Designing a minibinder against SEC23

The site on protein transport protein SEC23, from Sclerodermatineae, poses a mixed chemical problem. Greasy side chains lie among acidic and basic ones, on both helices and loops, so a binder must cover nonpolar surface without stranding polar groups away from water.

The target sequence: MPLLGTKSSPELFQGDCSQVRTFLDHYDQLCTFHNVTSDQEMVTSILQYCNTRVREIIEGMPHFHTPDWVRLKASLLCYFDADIFDERFFERDLKSLVL

The starting binder, a helical protein of 94 residues: MTEVEKDKEWYLNFFKRTLKEVSEFVKEADKKAYKSEEFKKLLSNLIKLRDILKRLIKEYDSFSLKRIMKLQYLVQEQHNAMKERLKELMEKYP

Co-folded model of the target and the binder:
């Protein structure tokens, strides 16, 4: 798999909803080209192309811990693809906690 | 059980485990709150997080999977920050 910042690598994914489908399609193509086909390798290897926030989000998903690339990809699309703001008092209250 | 229902159960278990650990942090911080305003502030935030988690679990069935996934990240972020802060203060005020 190509190193981040090299010519063949995907751009760093920062969680932008406009880029998530392009990012996942590019990553799928790279995995196929480099013969990375196991769910364990695919769910682990994608982290190198993600910023810290996106890594933490992925590492909190069940399909990362019980590796399943197809379902992890669906979870990423669910999480990042819709930009509808639905912040409620739980989200606001959690964000307001300052240490 | 559908895939959505399986995922919701996985996240519910995460919230329940987190509530248990945050509740233990409340007890630890409460014992040390007399030592500093820093411990008093941490205790206040831990109590707020604990109460948010209790309410979240009570209302859990009403949430969409997408909302649960976003709430999980926010809870994890606060839980990890408070865990690290507690560790720092325990070293500062042994």
């Amino acid at each position: 798999m190509p190193l981040l910042g090299t010519k063949s690598s995907p751009e760093l994914f920062q969680g932008d909803c406009s880029q998530v489908r392009t990012f996942l399609d590019h990553y799928d193509q790279l995995c196929t080209f480099h013969n990375v086909t196991s769910d364990q390798e695919m769910v682990t290897s994608i982290l190198q192309y993600c910023n810290t926030r996106v890594r933490e989000i992925i590492e909190g998903m069940p399909h990362f811990h019980t590796p399943d690339w197809v379902r992890l990809k669906a979870s990423l699309l669910c999480y990042f693809d819709a930009d509808i703001f639905d912040e409620r008092f739980f989200e606001r209250d959690l964000k307001s906690l300052v240490l | 059980m559908t895939e959505v229902e399986k995922d919701k159960e996985w996240y519910l278990n995460f919230f329940k485990r987190t509530l248990k650990e945050v509740s233990e942090f409340v007890k630890e911080a409460d014992k040390k709150a007399y030592k500093s305003e820093e411990f008093k502030k941490l205790l206040s935030n831990l109590i707020k997080l604990r109460d948010i988690l209790k309410r979240l679990i009570k209302e859990y069935d009403s949430f969409s999977l997408k909302r649960i996934m976003k709430l999980q990240y926010l809870v994890q972020e606060q839980h990890n920050a408070m865990k690290e802060r507690l560790k720092e203060l325990m070293e500062k005020y042994p």

Every structure and binding outcome here comes from computation rather than measurement. Each design makes substitutions in the best binder so far, called the incumbent, and is compared with it.

Would a design with lysine 48 to asparagine outcompete the incumbent?

Result: Plausibly not; they are predicted to be evenly matched. Both side chains, on the binder's second helix, rest against target Leu97, so lysine's length and charge seem dispensable. The starting binder stays.

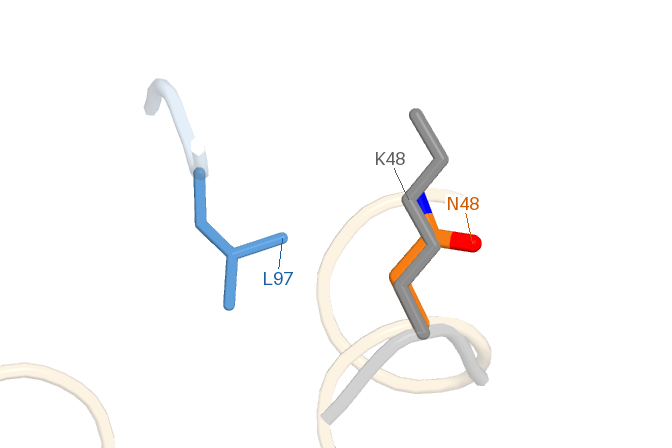
Lysine 48 to asparagine beside Leu97, with the old side chain gray, the new one orange and target residues blue. Throughout, dashed lines are the polar contacts of just the one model drawn; the text counts only contacts that most of the models share.

Tighter or looser binding after tryptophan 10 to leucine, asparagine 45 to isoleucine, arginine 55 to aspartate and glutamine 78 to methionine?

Result: Looser, by prediction, and no reliable bound structure emerges. In the incumbent, Trp10 covers target Gly60, Met61, Pro62 and His65, and Arg55 lies against target Phe89 and Phe90. Binder Asn45 and Gln78 hydrogen-bond to the target backbone at Val98 and at Leu94 and Leu97, respectively. Their nonpolar replacements cannot make those bonds, which may contribute. All four substitutions are dropped.

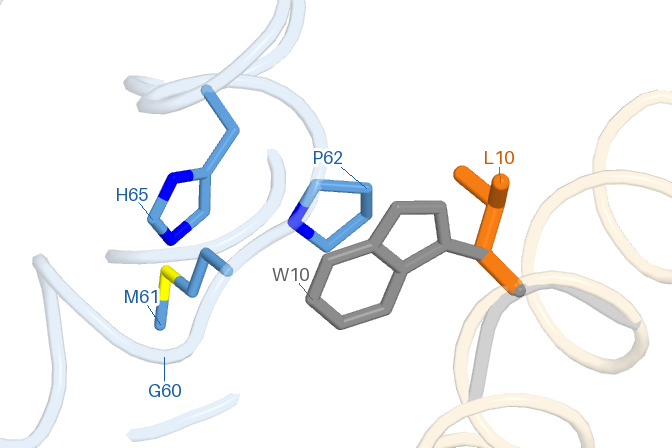
Tryptophan 10 to leucine, overlaid on the earlier pose, with target Gly60, Met61, Pro62 and His65.

Does tryptophan 10 to tyrosine make the binder less effective?

Result: No; it is predicted to be equally effective. On the first helix, Tyr10 keeps the packing against target Gly60, Met61 and Pro62 and hydrogen-bonds to the Gly60 backbone. It gives up target His65, and binder Gln78 loses its bond to target Leu97. Gains and losses may cancel, and the incumbent stays.

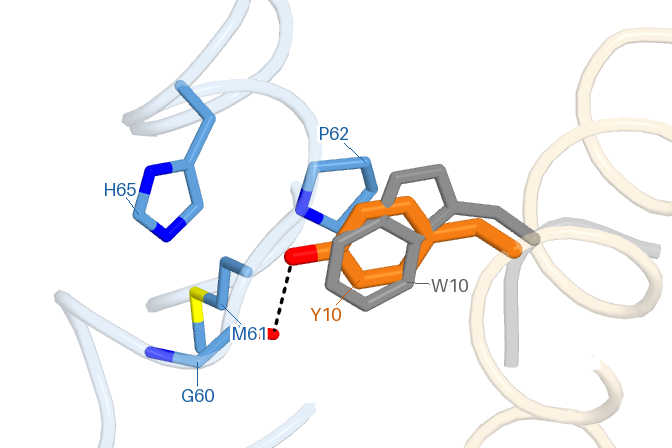
Tryptophan 10 to tyrosine near target Gly60, Met61, Pro62 and His65.

True or false: a design with isoleucine 52 to valine, phenylalanine 63 to arginine and glutamine 72 to asparagine binds about as well as the incumbent?

Result: False; it is predicted to bind worse, with no dependable placement. Originally, binder Ile52 meets target Asp93 and Leu94, Phe63 reaches from a loop to target Phe90, and Gln72 touches target Gly60. Losing nonpolar cover around Phe90 and Leu94 could be the cost, though no substitution is isolated. None is kept.

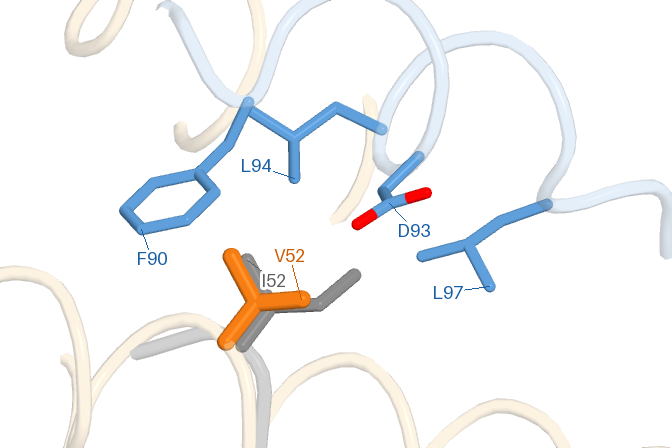
Isoleucine 52 to valine among target Phe90, Asp93, Leu94 and Leu97.

Would aspartate 7 to valine with leucine 49 to isoleucine beat the incumbent?

Result: No, it would plausibly lose, and its modelled position is uncertain. Binder Asp7 hydrogen-bonds to target His63, which a valine side chain cannot do, and isoleucine reshapes the spot where binder Leu49 meets target Leu97. Either could matter, and both are discarded.

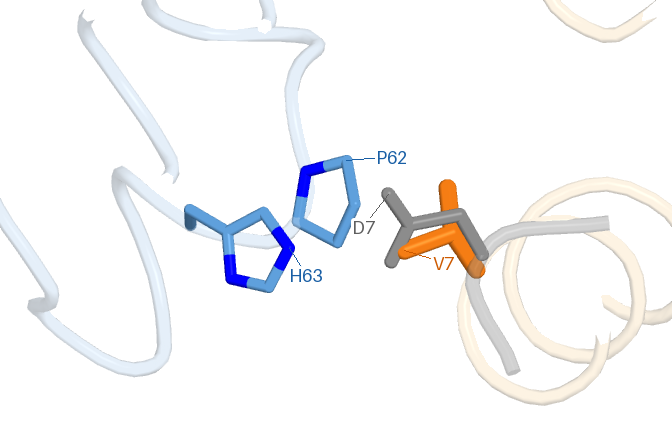
Aspartate 7 to valine beside target Pro62 and His63.

Is binding tighter or looser after glutamate 3 to arginine, phenylalanine 63 to histidine and lysine 66 to glutamate?

Result: Looser is the prediction, without a trustworthy complex. Binder Glu3 forms a salt bridge with target Arg71, so arginine might bring repulsion. The other substitutions alter the side chains touching target Phe90 and Cys78, so the cause is unresolved. The incumbent stays.

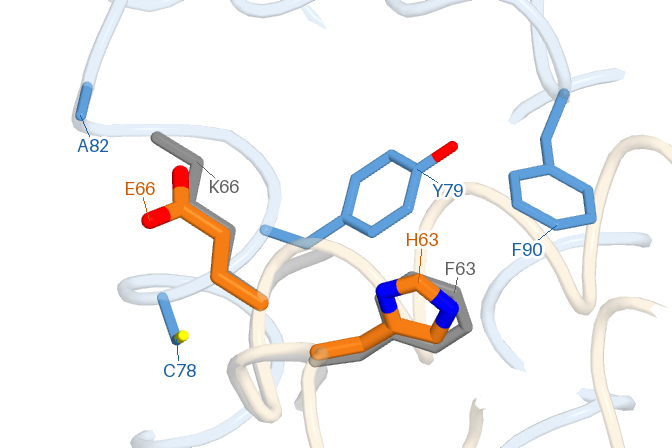
Lysine 66 to glutamate and phenylalanine 63 to histidine, overlaid on the earlier pose, with target Cys78, Tyr79, Ala82 and Phe90.

Do tryptophan 10 to tyrosine and lysine 66 to glutamine together make the binder less effective?

Result: No, more effective, as computed. Binder Tyr10 again bonds to the target's Gly60 backbone. On the third helix, Gln66 keeps lysine's contact with target Cys78, adds a hydrogen bond to its backbone and reaches target Ile84, although binder Tyr73 loses its bond to target Glu56. Since Tyr10 alone is neutral, the glutamine probably supplies the gain, by itself or in combination. Both carry forward.

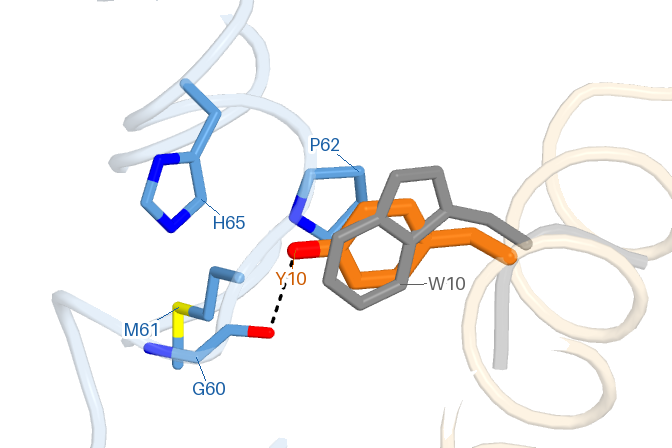
Tryptophan 10 to tyrosine with target Gly60, Met61, Pro62 and His65.

True or false: glutamine 76 to tyrosine leaves binding about the same?

Result: False; the design is predicted to bind better. The incumbent's Gln76 only grazes target Glu56, whereas tyrosine lies against it, and binder Tyr73 recovers its hydrogen bond to that glutamate. The broad ring may steady this part of the third helix against the target. This design becomes the incumbent.

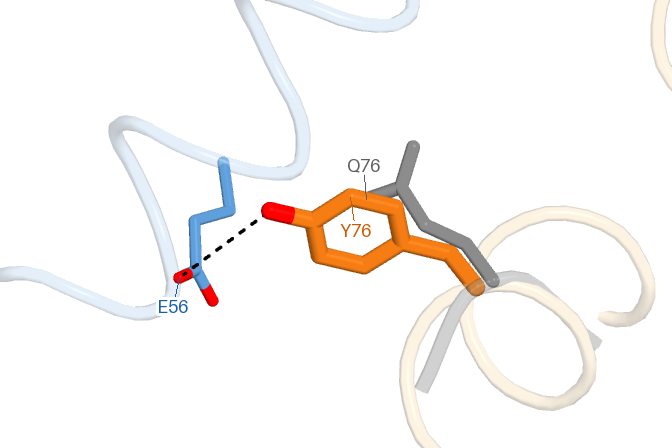
Glutamine 76 to tyrosine beside target Glu56.

Would lysine 70 to phenylalanine outcompete the incumbent?

Result: No, it is predicted to lose by a wide margin, with no credible docked arrangement. Binder Lys70, on the third helix, lies along target Tyr79 and hydrogen-bonds to its backbone. A rigid ring with no donor apparently cannot replace that flexible chain and polar tip. Lysine stays.

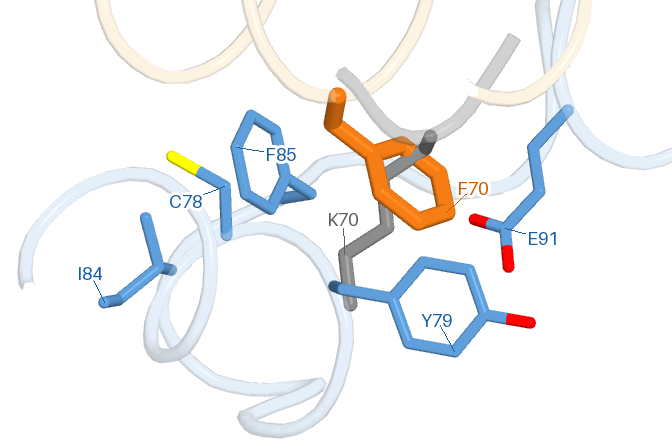
Lysine 70 to phenylalanine among target Cys78, Tyr79, Ile84, Phe85 and Glu91.

Tighter or looser after tyrosine 10 to leucine, lysine 70 to phenylalanine and methionine 82 to phenylalanine?

Result: Much looser, by prediction, and the binder cannot be placed reliably. Phe70 alone already does comparable harm, so little can be learned about losing Tyr10's bond to target Gly60 or changing Met82's fit against target Leu97 and Leu99. Nothing carries forward.

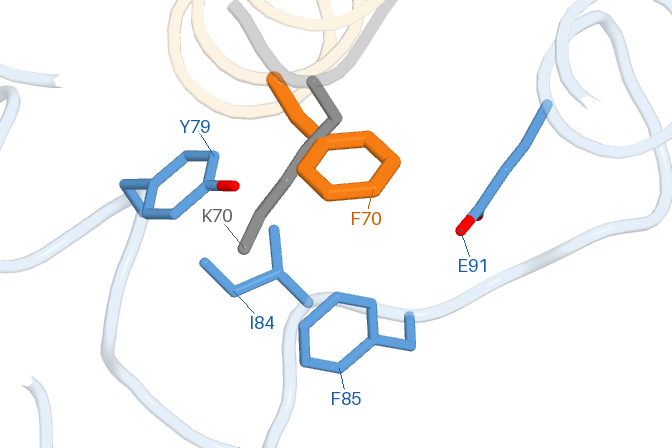
Lysine 70 to phenylalanine near target Tyr79, Ile84, Phe85 and Glu91.

Do tyrosine 11 to asparagine, arginine 67 to aspartate and leucine 74 to tyrosine make the binder less effective?

Result: Yes, far less effective in the model, which finds no convincing complex. Binder Tyr11 covers target Pro62, and Leu74 sits against target Glu91, Leu94 and Lys95. Binder Arg67, though close to target Arg88, forms a salt bridge with Glu91. Charge reversal, lost cover or crowding could each contribute. The incumbent stays.

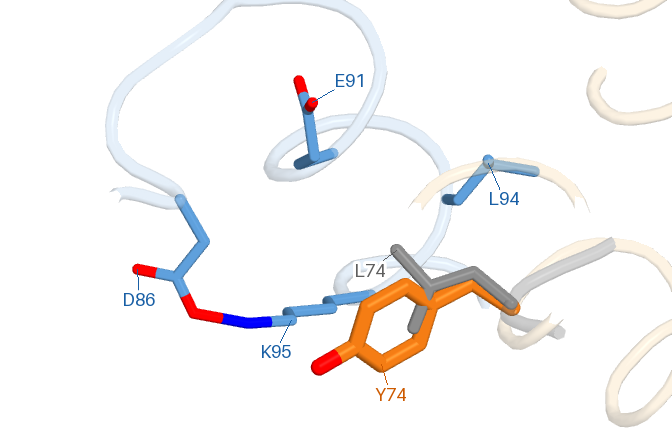
Leucine 74 to tyrosine, overlaid on the earlier pose, with target Asp86, Glu91, Leu94 and Lys95.

True or false: glutamate 3 to glutamine, leucine 49 to valine, tyrosine 60 to serine and leucine 74 to glutamate leave binding about the same?

Result: False; better binding is predicted. Binder Gln3 trades the salt bridge to target Arg71 for a hydrogen bond, Val49 still touches target Leu97, and position 60 has no lasting target contact either way. Binder Glu74 leaves target Glu91 but stays against Leu94 and Lys95, whose positive charge may suit it. Binder Gln78 also gains packing on Leu94. Credit cannot be divided, and all four carry forward.

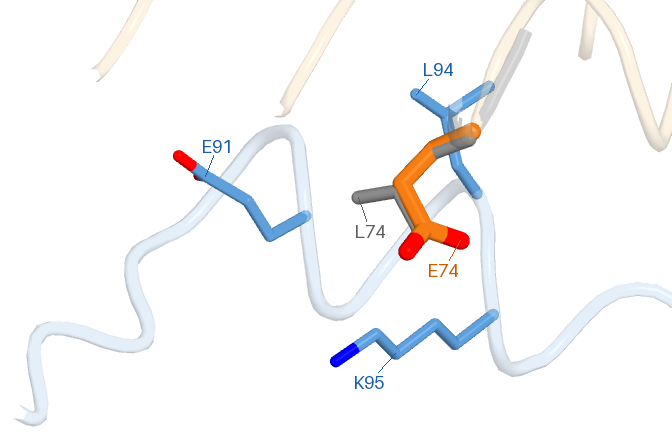
Leucine 74 to glutamate with target Glu91, Leu94 and Lys95.

Would valine 49 to leucine, tyrosine 73 to histidine, tyrosine 76 to arginine and methionine 82 to leucine beat the incumbent?

Result: No, this design is expected to lose. Binder His73 keeps target Ile57 but loses Arg53 and the bond to Glu56, while binder Arg76 swaps packing on Glu56 for a bond to its backbone. Binder Leu82 holds target Leu99 but not Leu97, which position 49 still touches. New contacts at target Gly60 apparently fail to offset the thinner packing. The incumbent stays.

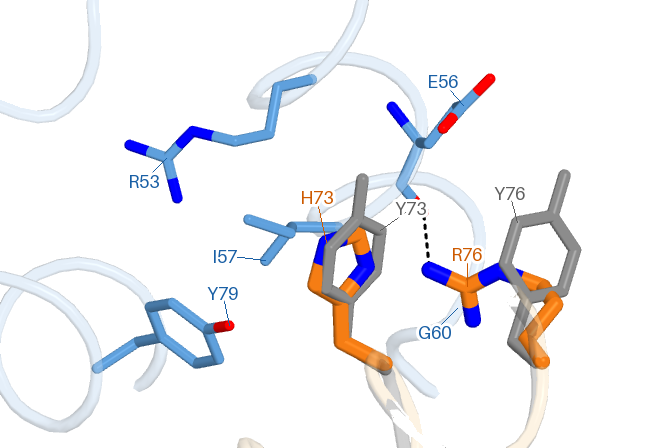
Tyrosine 73 to histidine and tyrosine 76 to arginine near target Arg53, Glu56, Ile57, Gly60 and Tyr79.

Tighter or looser after threonine 18 to lysine, phenylalanine 63 to tyrosine and glutamine 72 to asparagine?

Result: Tighter, as modelled. Binder Tyr63 preserves the ring contact with target Phe90, position 72 only brushes target Gly60 before and after, and position 18 has no persistent target partner. Binder Val49, Arg55 and Val75 lose packing on target Leu97, Phe89 and Leu94, respectively, so the contacts do not explain the gain. All three substitutions carry forward.

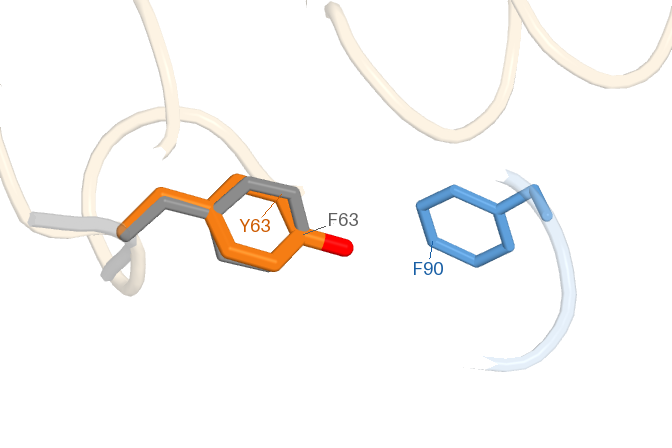
Phenylalanine 63 to tyrosine beside target Phe90.

Do glutamine 66 to arginine and tyrosine 76 to glutamine make the binder less effective?

Result: Yes, less effective, by prediction. Binder Arg66 keeps the backbone bond to target Cys78, adds one to Ala82 and touches Ile84. However, binder Gln76 scarcely reaches target Glu56, binder Tyr73 loses its bond there, and binder Met69 leaves target Met61. Undoing the earlier gain at position 76 is the likelier cause. Neither is kept.

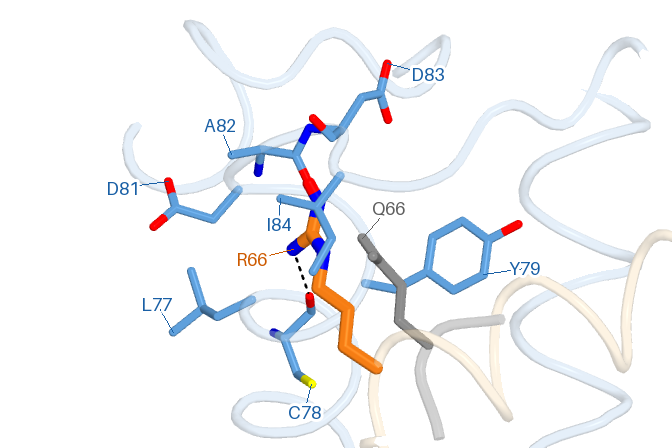
Glutamine 66 to arginine near target Cys78, Tyr79, Ala82 and Ile84.

True or false: phenylalanine 25 to leucine, tyrosine 34 to histidine and serine 36 to alanine leave binding about the same?

Result: True, about the same in prediction. These positions, in the first helix and the following loop, make no sustained target contact. Binder Asp7 and Met69 lose packing on target His63 and Met61 without evident cost. The incumbent stays.

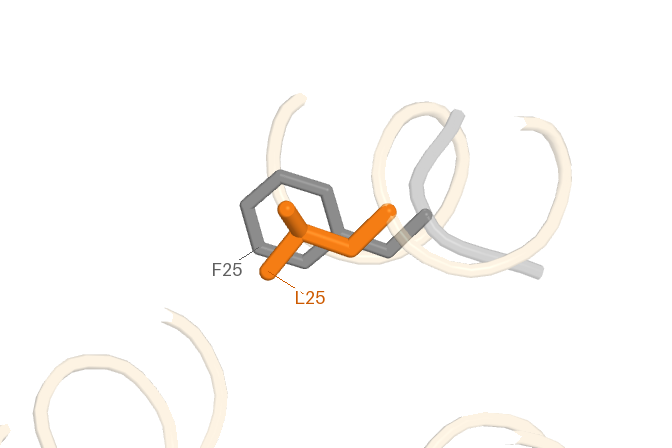
Phenylalanine 25 to leucine, with no target residue close enough to show.

The best design overall is the one that adds Lys18, Tyr63 and Asn72 to the earlier Gln3, Tyr10, Val49, Ser60, Gln66, Glu74 and Tyr76. It is predicted to bind far better than the starting binder, with a confidently modelled interface.

Its sequence: MTQVEKDKEYYLNFFKRKLKEVSEFVKEADKKAYKSEEFKKLLSNLIKVRDILKRLIKESDSYSLQRIMKLNYEVYEQHNAMKERLKELMEKYP

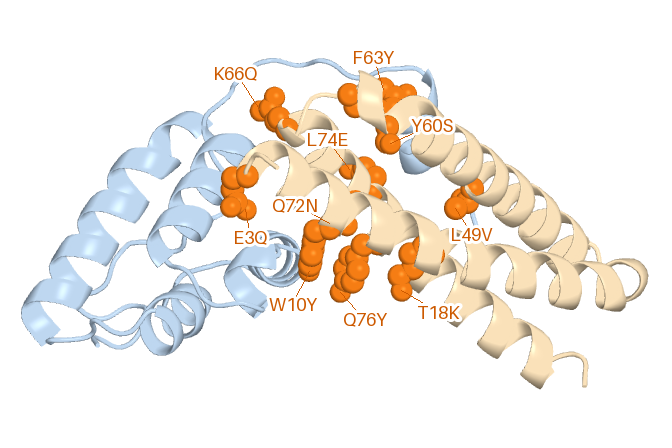
The final complex, target pale blue and binder pale orange, with side chains that differ from the start as orange spheres.

What does this target want? The predictions favor a third helix that combines packing with hydrogen bonds to the target backbone. The clearest cases are binder Lys70 at target Tyr79 and Tyr76 against target Glu56, followed by Gln66 at target Cys78.

With evidence mostly from grouped substitutions, they also favor aromatic rings at binder positions 10 and 11 over target Pro62, 63 against Phe90 and 73 beside Glu56 and Ile57. Binder Ile52 and Met82 cover the target's leucines, while Asn45 and Gln78 bond to the backbone nearby. Binder Asp7 and Arg67 supply polar partners for target His63 and Glu91, and Glu74 fits beside Lys95.

The predictions argue most directly against phenylalanine at binder position 70 and a return to glutamine at 76. More tentatively, they discourage reversing the charge at 3 or 67 and replacing hydrogen-bonding side chains with greasy ones.